Engineer: The target is a LysR family transcriptional regulator from Sphingobium, possibly one domain of it: MQLLHDFRPNYFGDAMRKKVPEAPNPRPPIRQFNAGWLESFLKVAETRHFTQASEALGWHRSNVKRDIMALEKWLGRVLFYDHVSLRLTDDGKIFQSDAVKMLDLLKQSRAPIRTPAK

The starting nanobody, numbered sequentially: QVQLQESGGGLVQAGGSLRLSCAASGRTSSIKIVGWFRKAPGKEREFVAAILWSSGSTYYADSVKGRFAFSRDNAKNTVYLQMNSLKPEDTAVYYCVARSELGFGLVDENKYKYWGQGTQVTVSS

Structure prediction before any mutation:
Amino acid sequence: MQLLHDFRPNYFGDAMRKKVPEAPNPRPPIRQFNAGWLESFLKVAETRHFTQASEALGWHRSNVKRDIMALEKWLGRVLFYDHVSLRLTDDGKIFQSDAVKMLDLLKQSRAPIRTPAK
Amino acid sequence: QVQLQESGGGLVQAGGSLRLSCAASGRTSSIKIVGWFRKAPGKEREFVAAILWSSGSTYYADSVKGRFAFSRDNAKNTVYLQMNSLKPEDTAVYYCVARSELGFGLVDENKYKYWGQGTQVTVSS
Repeated sequence: MQLLHDFRPNYFGDAMRKKVPEAPNPRPPIRQFNAGWLESFLKVAETRHFTQASEALGWHRSNVKRDIMALEKWLGRVLFYDHVSLRLTDDGKIFQSDAVKMLDLLKQSRAPIRTPAK
Repeated sequence: QVQLQESGGGLVQAGGSLRLSCAASGRTSSIKIVGWFRKAPGKEREFVAAILWSSGSTYYADSVKGRFAFSRDNAKNTVYLQMNSLKPEDTAVYYCVARSELGFGLVDENKYKYWGQGTQVTVSS
């Protein structure tokens, strides 16, 4: 998470570190972040259709839209230009790459790490 | 209540530059996004650019990306649109717009509650 903030000059919080971010605006606390927002964002970015994303995730469309709006608010970024075309902004393209990495790390943390040797 | 006032429009030769200003007054603390739309004769209004007030992040229509630069002066509640390499197709009335909600719909004019009066930009060939 923190290693990602240096790639975005307007900060993705360094809550566990120094007081550097006397940023112009307060950022929402990390505890408000919901990993489910990443799943909704990534599926919408991949399918470019709310209905297809909703079906793939097994969630209602309204929940998918709400997740993305919450993510955008938490990030302080706009990820899509509009909800019809679902064309990514430049921030959306950058975050898409980051979101894949974050979700992969979460999945790895749930995988069995104990090998047969232990 | 937010009021927006544009300035800086005018006549310019193709390839030239122009800087638009938009001053915001009133309850400006509620503003989350400021943007520009334009209306050319015979065309629908179209999104030009937006800036997130909190982060300073900027977003552009494809037709202006690389030529226009959106910036803000927090101390003056003013935003600027620097327009470089102007083309005749940039001729339009430019509107400063603002909204108090984050989220989808940067290009959706109906999401913007506050509108300036517009300033004419004319690019001659």

Analyst: All structures and changes in binding here are computed, not measured.

Engineer: Could S57R+F104M weaken the interaction with the target?

Analyst: Unlikely; it should strengthen it. In CDR2, S57 only grazes the target, whereas arginine forms a salt bridge with target D91, despite lying near the positive R77. In CDR3, methionine keeps phenylalanine's packing on target F50, I68, F80 and H83, loses K65 and M69, and adds a backbone hydrogen bond to E72. The binder repositions, and either substitution could be responsible. This mutant becomes the reference, the design to beat.

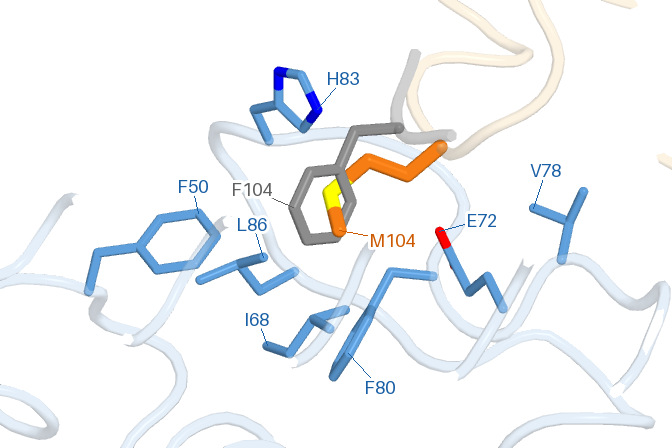
F104M near target F50, I68, E72, F80 and H83, with the old side chain gray, the new one orange and target residues blue. Each close-up shows one of several predicted models, with close polar atoms joined by dashes; the discussion ignores those that don't recur across predictions.

Engineer: True or false: L52V+V107L would cost the binder some of its binding.

Analyst: False; it is predicted to gain binding. The smaller V52 in CDR2 gives up packing on target R77 and V78, and L107 in CDR3 keeps Y81 but loses D82. Those losses don't explain the gain. It may come from the shifted pose, in which binder S55 hydrogen-bonds to the target's G76 backbone and binder L102 reaches E72. Both substitutions carry forward.

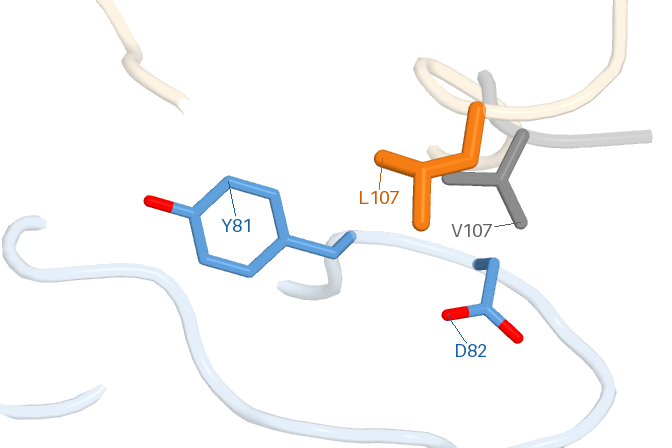
V107L beside target Y81 and D82.

Engineer: If we introduced L102Y, should we expect the binder to improve?

Analyst: Yes, improvement is expected. This CDR3 leucine rests on target E72 and G76; tyrosine lies against E72 and K73, on a helix. Its ring probably suits the carbon stems of those charged side chains. The backbone of binder G103 now hydrogen-bonds to E72, and binder V52 and S55 settle onto G76, although M104 leaves target F50 and I68. This is the new reference.

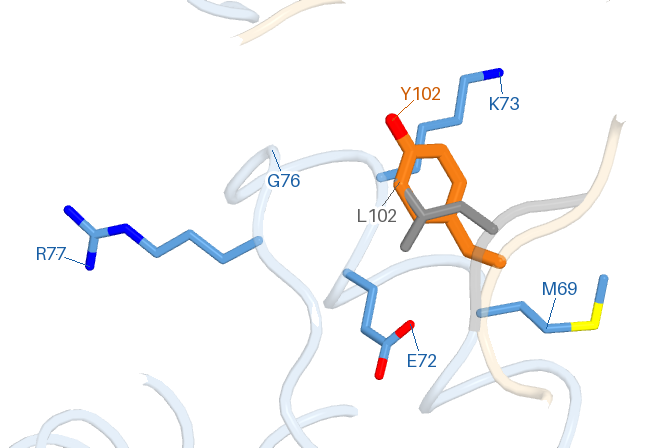
L102Y with target M69, E72, K73, G76 and R77.

Engineer: Should I expect Y102I+L106I to boost binding?

Analyst: No, expect a decline. In CDR3, I106 preserves leucine's packing on target V78 and Y81 and its backbone bond with Y81. I102, however, leaves target E72 and K73 for G76, and binder G103 loses its bond to E72. That points toward the missing ring, though the pair isn't separated. The reference stays.

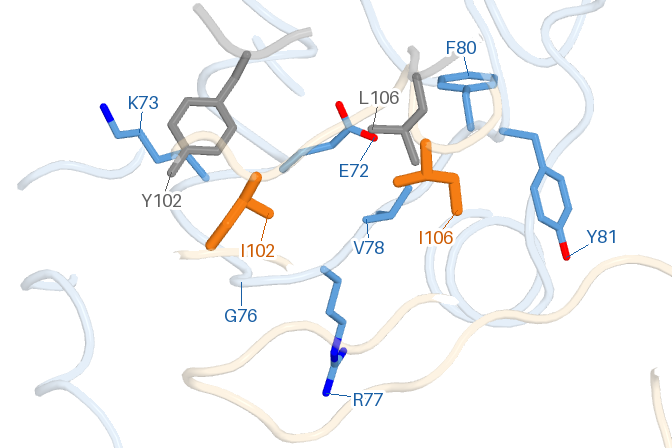
L106I and Y102I among target E72, K73, G76, V78 and Y81.

Engineer: Does the Y102E+K111Q variant bind more tightly than the reference does?

Analyst: No, much less tightly, by prediction. Binder position 111 in CDR3 has no stable contact either way. E102 merely brushes target K73, and binder G103 again loses its bond to E72. Glutamate might seem a good partner for K73, but it offers no broad face for packing and could be repelled by E72. Neither is kept.

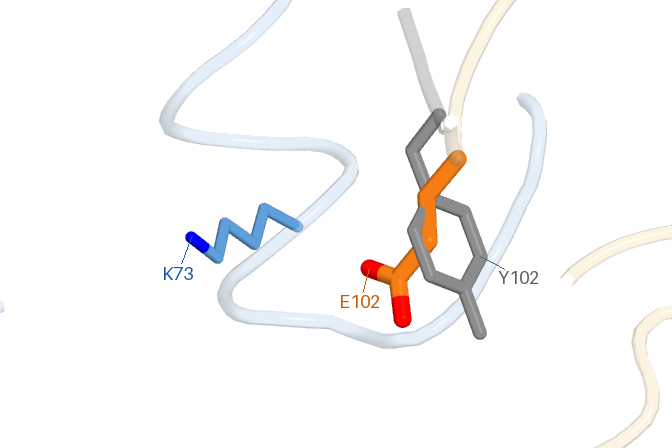
Y102E near target K73, with the old binder superimposed on the new pose.

Engineer: Could M104Y+L106Y weaken the interaction?

Analyst: Unlikely; it should stay similar. M104 by now hardly reaches target H83, while Y104 packs on target H83 and K65. Y106 keeps leucine's contacts and adds target T89. But binder Y59 loses T89, and binder Y60 loses its backbone bond to target Y81. The larger rings seem to trade contacts, so the reference is unchanged.

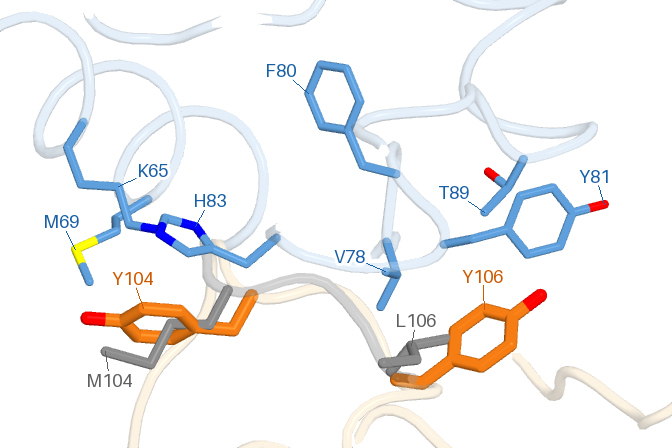
L106Y and M104Y with target K65, V78, Y81, H83 and T89.

Engineer: True or false: S54D+L107V+D108N would cost the binder some binding.

Analyst: False; the prediction is a gain. In CDR2, D54 keeps serine's backbone bond to target N25 and adds a salt bridge with R27. Position 107 returns to valine with the same contacts, on target Y81 and D82. In CDR3, D108 has no lasting contact, whereas N108 hydrogen-bonds to target D82 and the H83 backbone and packs on H83. A neutral amide can plausibly approach D82 where an acid would be repelled. The credit can't be divided, and all three join the reference.

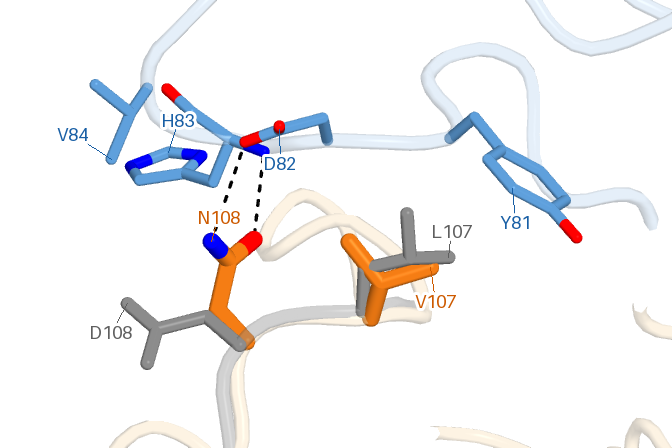
L107V and D108N beside target Y81, D82, H83 and V84, with the old binder overlaid on the new pose.

Engineer: If we introduced D54E+Y59F+K111L, should we expect improvement?

Analyst: No, expect a steep decline. No reliable bound structure emerges, so only the old contacts can guide us. Y59 in CDR2 hydrogen-bonds to target D91 and the V78 backbone, which phenylalanine cannot do without a hydroxyl. Glutamate lengthens the side chain pairing with target R27, and leucine replaces a lysine that now rests on target H83. Any of these could matter, and none is kept.

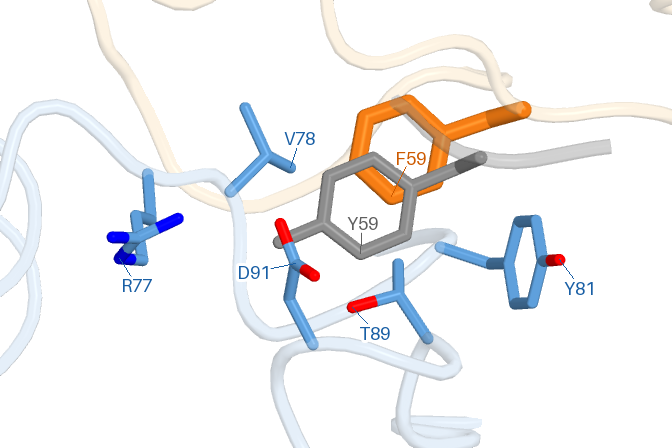
Y59F with target R77, V78, Y81, T89 and D91.

Engineer: Should I expect R57K+Y102A to boost binding?

Analyst: No, expect a large drop. Lysine retains arginine's salt bridge with target D91. Y102 spans target M69, E72 and K73 in the reference, but alanine scarcely reaches M69, and binder G103 loses its backbone bonds to E72 and H83. Removing the ring is the likelier cause, though not isolated. The reference holds.

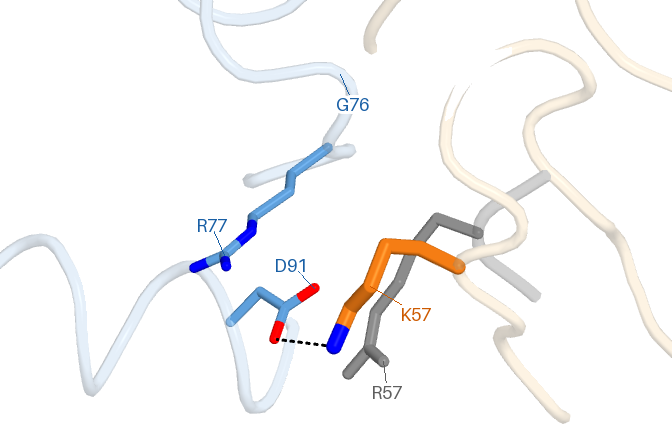
R57K near target G76, R77 and D91.

Engineer: Does the Y102N variant bind more tightly than the reference?

Analyst: No, it is modelled to bind far less tightly. Asparagine only skims target K73, and both bonds from binder G103 disappear. Binder M104 regains target F50, evidently without compensating. This lone substitution shows that position 102 matters; a short polar side chain seems unable to cover the helix. Tyrosine stays.

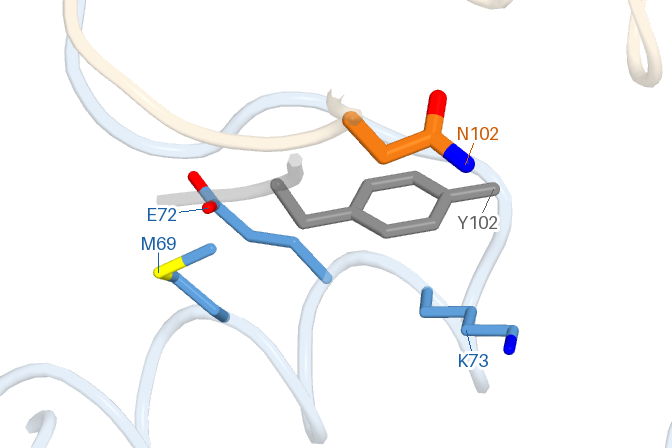
Y102N facing target M69, E72 and K73.

Engineer: Could E101Q weaken the interaction?

Analyst: Unlikely; it should be about the same. Both residues pack on target M69 from CDR3, although the pose moves. Their shapes are alike, which suggests the charge contributes little here. The reference keeps E101.

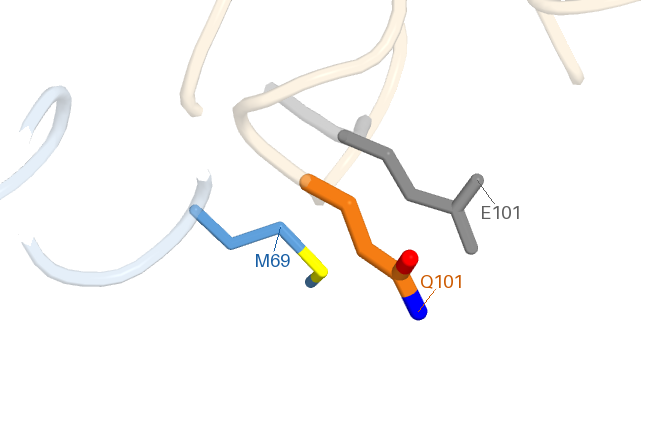
E101Q next to target M69.

Engineer: True or false: Y102R would cost the binder some binding.

Analyst: True, a large loss is predicted. Arginine packs on target K73 but abandons M69 and E72, forming no salt bridge with E72. Binder G103 loses both bonds too. Length alone apparently cannot replace the ring, so the reference is unchanged.

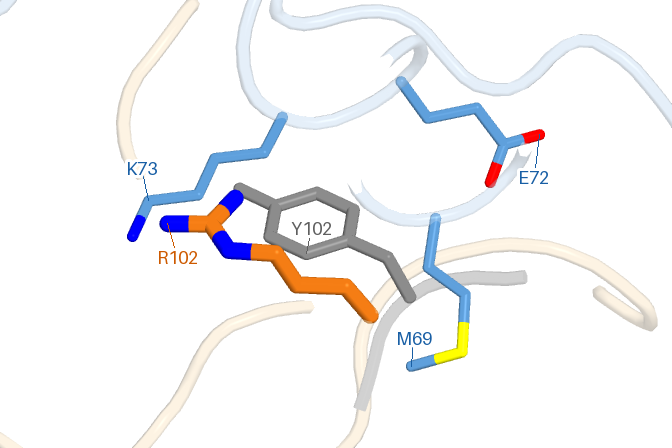
Y102R against target M69, E72 and K73.

Engineer: If we introduced T28L+G105R, should we expect the binder to improve?

Analyst: No, expect a marked decline. Position 28 in CDR1 makes no steady contact with either side chain. G105 in CDR3 lies lightly along target V78, F80, Y81 and H83. Arginine hydrogen-bonds to H83 and packs on it, but brings positive charge near target K65. Binder Y102 loses M69, G103 loses H83, and N108 loses D82. Bulk and repulsion may be displacing the loop. Neither substitution is adopted.

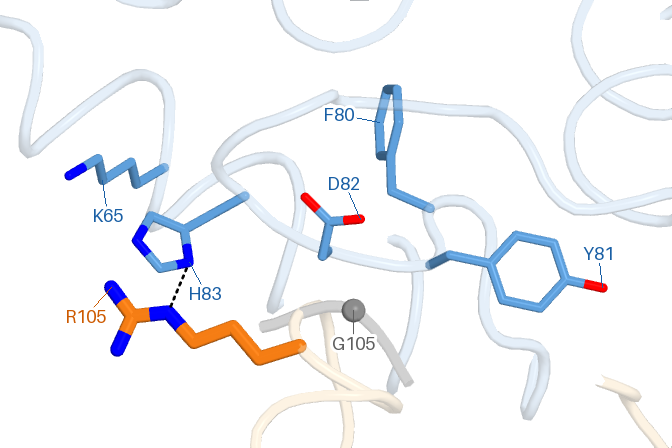
G105R among target K65, F80, Y81, D82 and H83.

Engineer: Should I expect S29K+Y102W+M104Y to boost binding?

Analyst: No, expect weaker binding. Position 29 in CDR1 has no stable contact before or after. Tryptophan keeps target E72 and K73 and spreads over G76, R77 and V78, leaving M69, which Y104 picks up. Binder V52 and S55 lose their packing on G76, and N108 its bond to target D82. The bigger ring may crowd CDR2, though three substitutions leave the cause open. The reference stays.

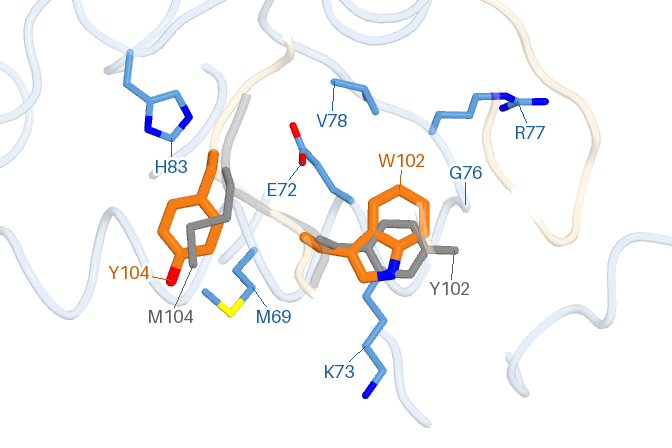
Y102W and M104Y with target M69, E72, K73, G76, R77 and V78, the old binder superimposed on the new pose.

Engineer: Does the T28V variant bind more tightly than the reference?

Analyst: No, it should bind about as tightly. Neither residue holds a contact from this CDR1 position. Binder Y60 loses its backbone bond to target Y81, with no clear effect. T28 stays.

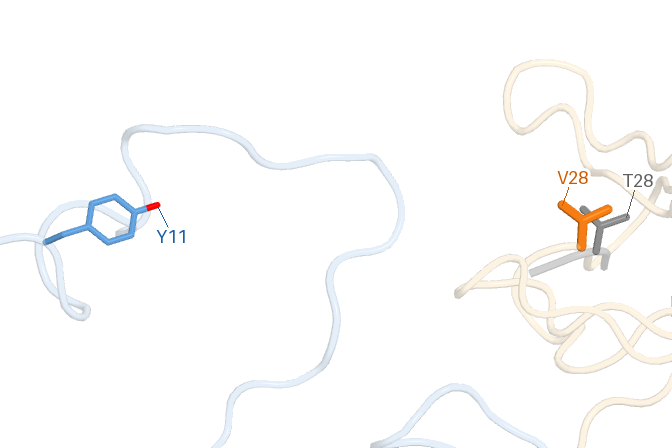
T28V with target Y11.

Engineer: Which design comes out best, and what does this target want?

Analyst: The best carries L52V+S54D+S57R+L102Y+F104M+D108N and is predicted to bind far better than the start, with a confidently modelled interface: QVQLQESGGGLVQAGGSLRLSCAASGRTSSIKIVGWFRKAPGKEREFVAAIVWDSGRTYYADSVKGRFAFSRDNAKNTVYLQMNSLKPEDTAVYYCVARSEYGMGLVNENKYKYWGQGTQVTVSS

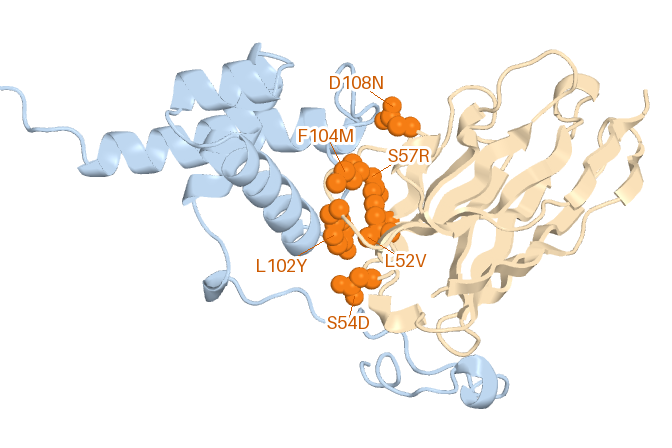
The final complex, target pale blue and binder pale orange, with side chains that differ from the start as orange spheres.

Analyst: The predictions favor tyrosine at binder position 102, covering target M69, E72 and K73, with G103 bonding to E72 and H83. That is the best-supported preference. Hydrophobic L106 and V107 pair their backbones with target Y81, and framework F47 packs on it.

With less certainty, since these changed in groups, they favor a neutral amide at 108 for target D82 and H83, aspartate at 54 for R27, a positive side chain at 57 and tyrosine at 59 for D91, and a modest hydrophobic residue at 52 against G76.

They argue against small, aliphatic or charged replacements at 102, and probably against tryptophan there or a bulky positive residue at 105. Conservative swaps at 28 and 101 offer little, and extra contacts, such as those of 104 with target F50, need not help when Y102 and G103 lose theirs.